# Interface variants of a minibinder against TssJ

The target was TssJ, a lipoprotein of the type VI secretion system from Burkholderiales. Its binding site comprised a surface of β-strands and the adjoining loops.

Target sequence: MTAAYLLAACSWLGFSKHAAVSQIKVVAQVDADQNAATQLDIVFVYDNSVLGLLPSTGPDWFQKKDALISGLANDIDVVSLQVPPATVAGPTLPKRHGKAIAVYVYANYLSPAGQAKGNITPYKNVTIWLTATTIQYKPQ

Starting 64-residue minibinder: SLNLSPPQIAYLAGIISVVAKLLAEDTPEDKEDAINYVENALEKKKDDPDMVEVLNKILEVAKQ

All structures and binding effects described here came from computation rather than measurement.

In the starting design, the initial lead, binder helix 1 covered target V30, A86 and V88. Helix 2 placed Y37 against target residues 27–30 and W129, and formed salt bridges with target K25 and D31. Each variant was made from the current lead and compared with it.

## 1. L22F/K44R

L22F/K44R scored below the starting design and was not kept. Binder L22 in helix 1 had rested against target K25 and V88, while K44 in helix 2 hydrogen-bonded to target Q29 and paired with D31. Both changes preserved chemical class, suggesting that shape mattered, but the variant could not be placed reliably on the target.

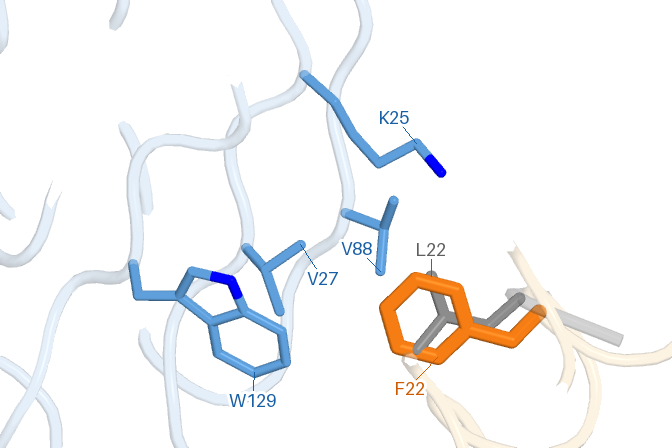
L22F with target K25, V27, V88 and W129, showing the old side chain in gray, the new in orange and target residues in blue. In every panel, a dashed line is a polar contact in that particular model; the text follows the consensus of the predictions, so the two can differ.

## 2. G14M/V18L/N40S/K44Y

G14M/V18L/N40S/K44Y was predicted to impair binding severely. In the lead, V18 lay against target A86 and V88, while G14 and N40 only grazed the surface. No reliable complex emerged, but a bulkier helix 1 may have fitted poorly, and tyrosine could not reproduce the salt bridge to target D31.

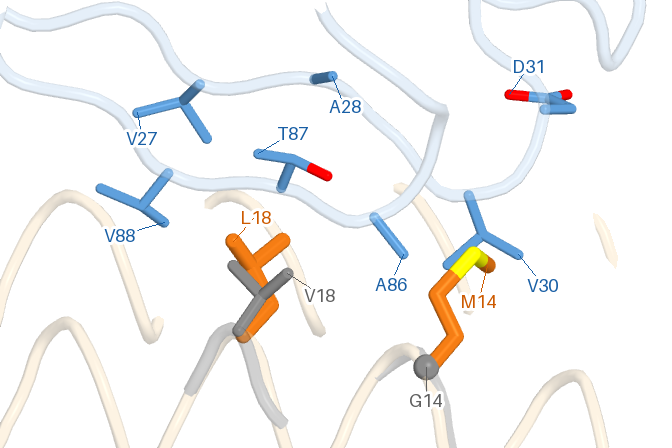
V18L/G14M overlaid on the lead's pose, near target V30, A86 and V88.

## 3. V18Q/L22W/D33W/Y37E

V18Q/L22W/D33W/Y37E scored far below the current lead. Binder Y37 had packed along target residues 27–30 and W129, hydrogen-bonding to the backbone of A28 and V30. The new contacts were uncertain, although glutamate there and glutamine at binder position 18 probably suited these largely nonpolar surfaces poorly.

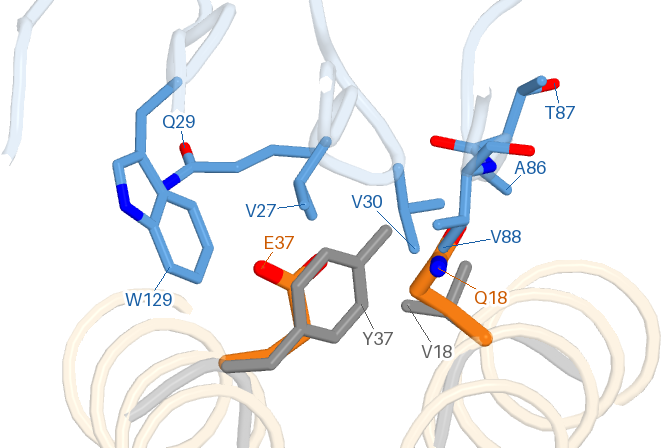
Y37E/V18Q overlaid on the lead's pose, near target V27, V30, V88 and W129.

## 4. V18E/D33N

V18E/D33N was predicted to destabilize the complex greatly. Binder D33 in helix 2 had formed a salt bridge with target K25, touched W129 and hydrogen-bonded to Q140. Asparagine removed its charge, while V18E introduced one where valine had covered target A86 and V88. Burying a carboxylate was a plausible cost, though the geometry remained unresolved.

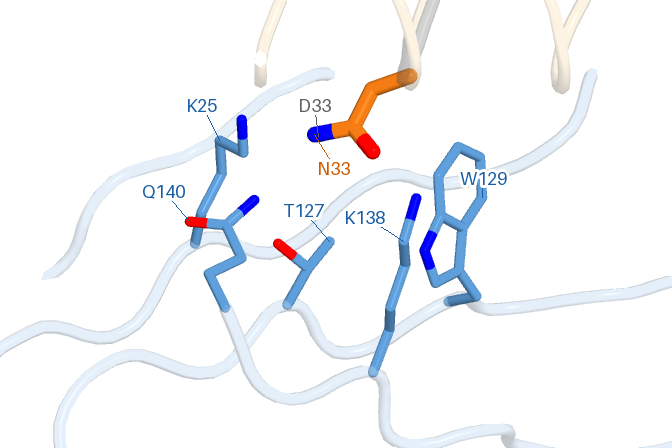
D33N overlaid on the lead's pose, near target K25, W129 and Q140.

## 5. G14T/L22Y/Y37L

G14T/L22Y/Y37L was predicted to be highly damaging, and gave no dependable binding mode. Leucine kept binder position 37 hydrophobic but lacked the ring and hydroxyl with which tyrosine had engaged target residues 27–30. The larger, more polar side chains on helix 1 may also have contributed.

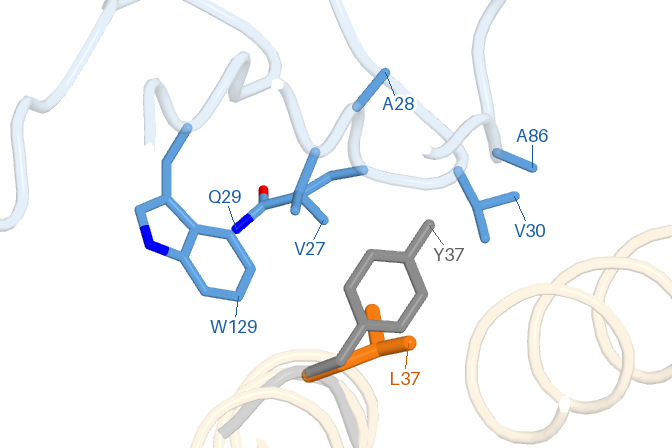
Y37L overlaid on the lead's pose, near target A28, V30 and W129.

## 6. Y11I/I15W/N40Y/K44Y

Y11I/I15W/N40Y/K44Y scored below the current lead. Y11 and I15 in binder helix 1 had both contacted target V30, while N40 and K44 in helix 2 faced the same loop. The variant's placement was uncertain; its new aromatic groups may have matched this loop poorly, and none could offer target D31 a positive charge.

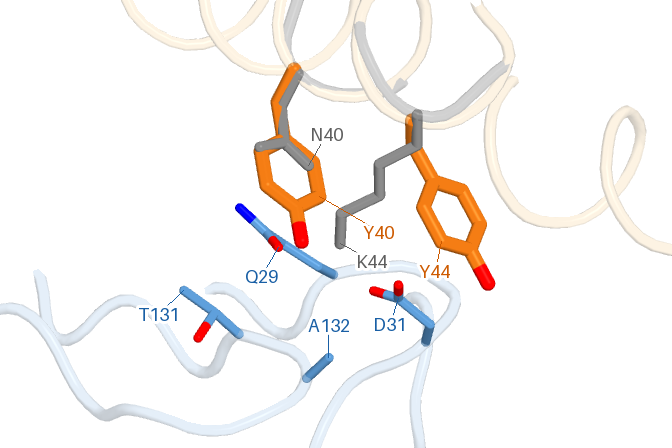
N40Y/K44Y overlaid on the lead's pose, near target Q29 and D31.

## 7. Y11F/G14V/L22D/Y37W

For Y11F/G14V/L22D/Y37W, binding was predicted to be greatly impaired. New contacts could not be assigned. Tryptophan kept binder position 37 aromatic but was unlikely to reproduce tyrosine's hydrogen bonds to the target backbone, and L22D put a charge where leucine had met target V88.

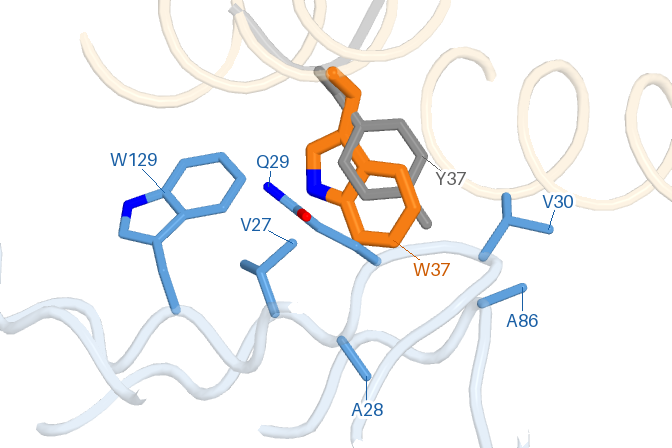
Y37W overlaid on the lead's pose, near target A28, V30 and W129.

## 8. Y11A/I15V/E29D/D33S

Y11A/I15V/E29D/D33S scored far below the current lead. Every change shortened a binder side chain: Y11 and I15 had covered target V30, E29 had brushed Q140, and D33 had reached K25 and W129. Lost packing was a possible explanation, but no trustworthy structure was available to locate it.

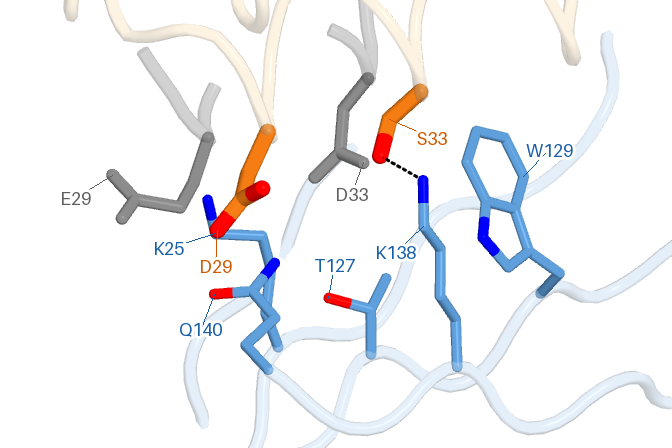
D33S/E29D with target K25, W129 and Q140.

## 9. K21Y/L22D

K21Y/L22D was predicted to destabilize the complex markedly. Both original helix 1 residues had leaned on target V88 with their aliphatic carbons. Although the new arrangement was unclear, a rigid ring and a short, charged aspartate were probably poor partners for that valine.

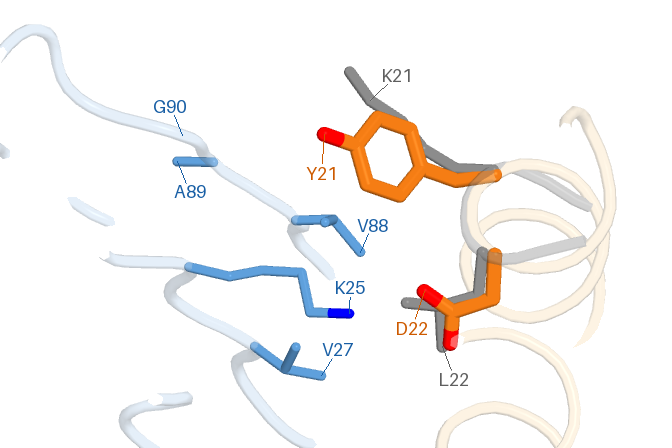
K21Y/L22D overlaid on the lead's pose, near target K25 and V88.

## 10. G14R/L22V/N40Y/K44T

G14R/L22V/N40Y/K44T was predicted to be damaging, so the starting design remained the lead. The changes enlarged two binder residues that had scarcely reached the target and shortened two that had engaged it. Weaker contact with target V88 and D31 may have been responsible, though the complex was not modelled with confidence.

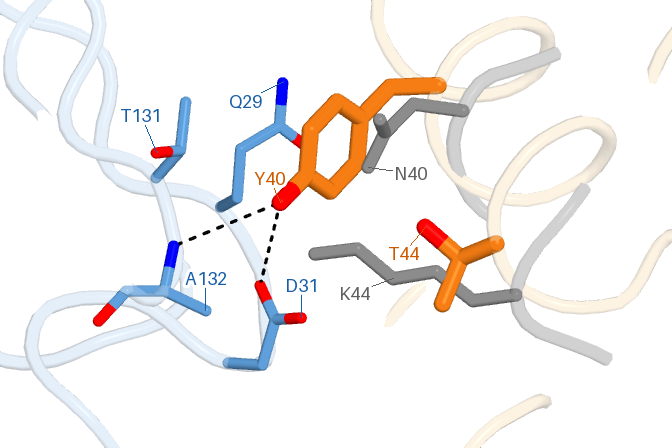
N40Y/K44T with target Q29, D31, T131 and A132.

## 11. I15V/N36E

I15V/N36E was predicted to improve binding and became the current lead. N36 in binder helix 2 had only skimmed target K138, whereas the longer, negatively charged glutamate formed a salt bridge with it and packed against W129. Binder V15 retained little contact with target V30, and binder L22 lost its contact with K25. N36E was therefore the likelier source of the gain, although it was not tested alone.

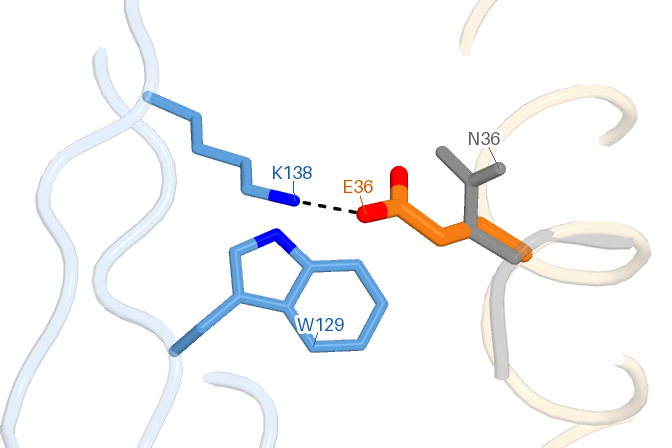
N36E with target W129 and K138.

## 12. Y11F/K21F

Y11F/K21F scored far below the new lead. Binder Y11, which had rested on target V30, lost only its hydroxyl, and K21 had by now been in only marginal contact with target V88. These contacts did not explain so large an effect, and the variant's own could not be determined.

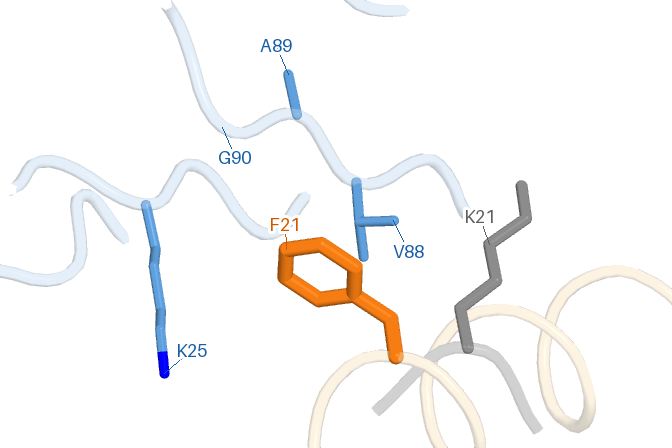
K21F with target K25, V88, A89 and G90.

## 13. L22Y/E36F

L22Y/E36F was predicted to be severely damaging. Phenylalanine at binder position 36 could not maintain the salt bridge to target K138, and tyrosine may have been too bulky where L22 had met target V88. With both changed and no reliable structure, their effects could not be separated.

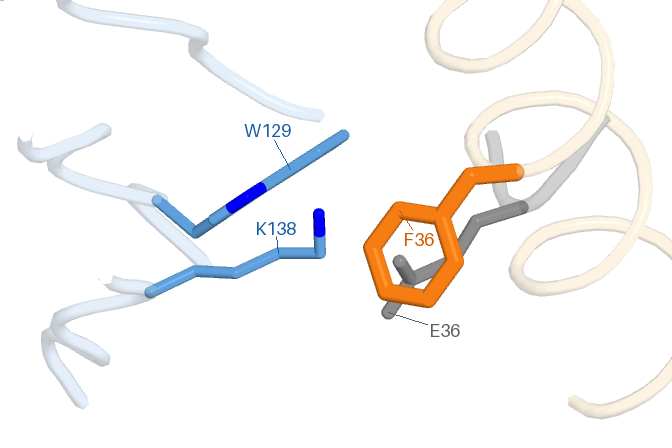
E36F with target W129 and K138.

## 14. G14Q/D33L/N40V

G14Q/D33L/N40V scored above the current lead and replaced it. Binder Q14 packed against target V30 and A86, and V40 against Q29, where the earlier residues had made only glancing contact. Binder L33 gave up the salt bridge to target K25 but lay against T127 and W129, while binder E29 gained contact with Q140. Broader packing apparently outweighed the lost charge pair, though no single change could be credited.

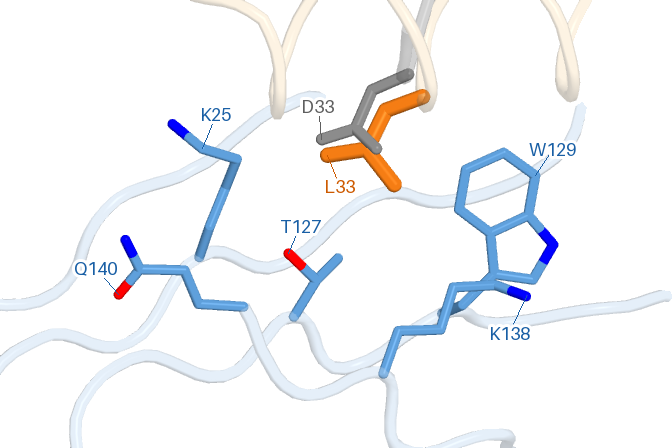
D33L with target K25, T127 and W129.

## 15. V18Q/L22D/L33T

V18Q/L22D/L33T was predicted to impair binding sharply and was not kept. Binder V18 and L22 had covered the patch around target V88, and L33 had covered T127 and W129. All three replacements were more polar, which probably weakened hydrophobic packing on both helices, but no convincing complex was obtained.

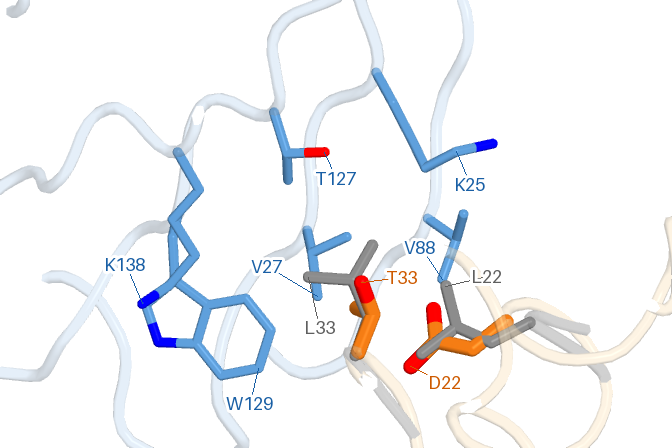
L33T/L22D overlaid on the lead's pose, near target V88, T127 and W129.

## 16. P7A/Q14G/K21R/L33I

P7A/Q14G/K21R/L33I was predicted to be advantageous and was carried forward. Binder I33 stayed on target W129 and exchanged contact with T127 for K25, while R21 still lay against target V88. Binder K44 gained a hydrogen bond to target Q29. Restoring G14 surrendered most of the packing on target V30 and A86, and position 7 in helix 1 made no persistent contact before or after. Isoleucine's branching may have fitted the strands better, but the contacts did not clearly explain the gain.

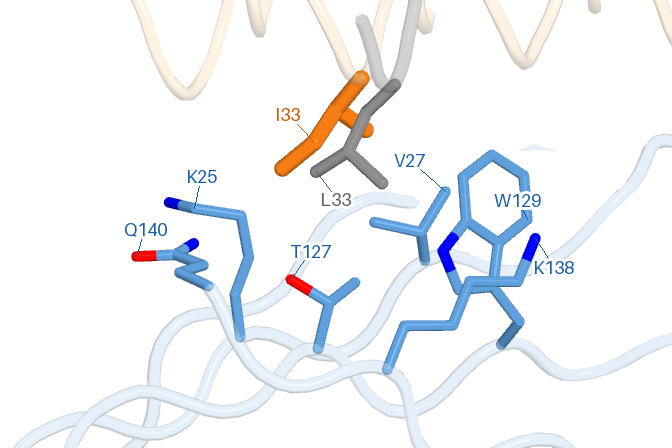
L33I with target K25, T127 and W129.

## The best design and what the target favored

Variant 16 was the best design, scoring far above the start with a confidently predicted interface. It differed from the start by P7A/I15V/K21R/D33I/N36E/N40V.

Final sequence: SLNLSPAQIAYLAGVISVVARLLAEDTPEDKEIAIEYVEVALEKKKDDPDMVEVLNKILEVAKQ

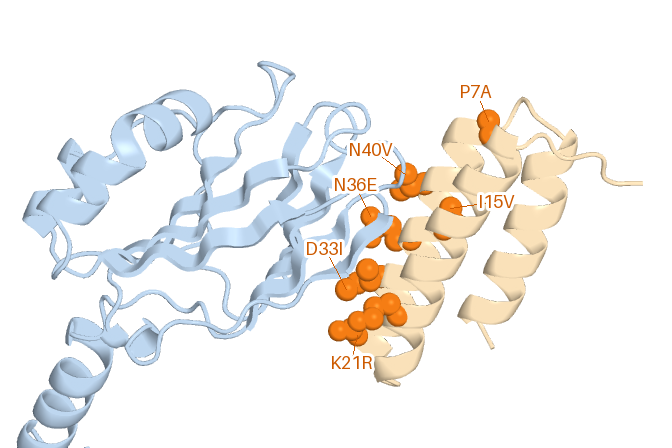
The final complex, with the target pale blue, the binder pale orange and side chains that differ from the start as orange spheres.

Because every variant combined changes, preferences at single positions remained inferences. On binder helix 2, the predictions favored Y37, whose ring and hydroxyl suited target residues 27–30 and W129. Beside it, they favored a branched hydrophobic residue at position 33 against target W129, and glutamate at 36 within reach of target K138. Binder D30 and K44 supplied complementary charges for target K25 and D31, respectively.

On helix 1, the predictions favored keeping Y11 against target V30, with aliphatic V18 and L22 and a long lysine or arginine at 21 around target V88. Glycine and glutamine were both accommodated at binder position 14. The binder changes to avoid, seen only in lower-scoring variants, were replacing Y11, Y37 or K44, making positions 18 or 22 polar, and placing aromatic rings at 21, 22 or 36.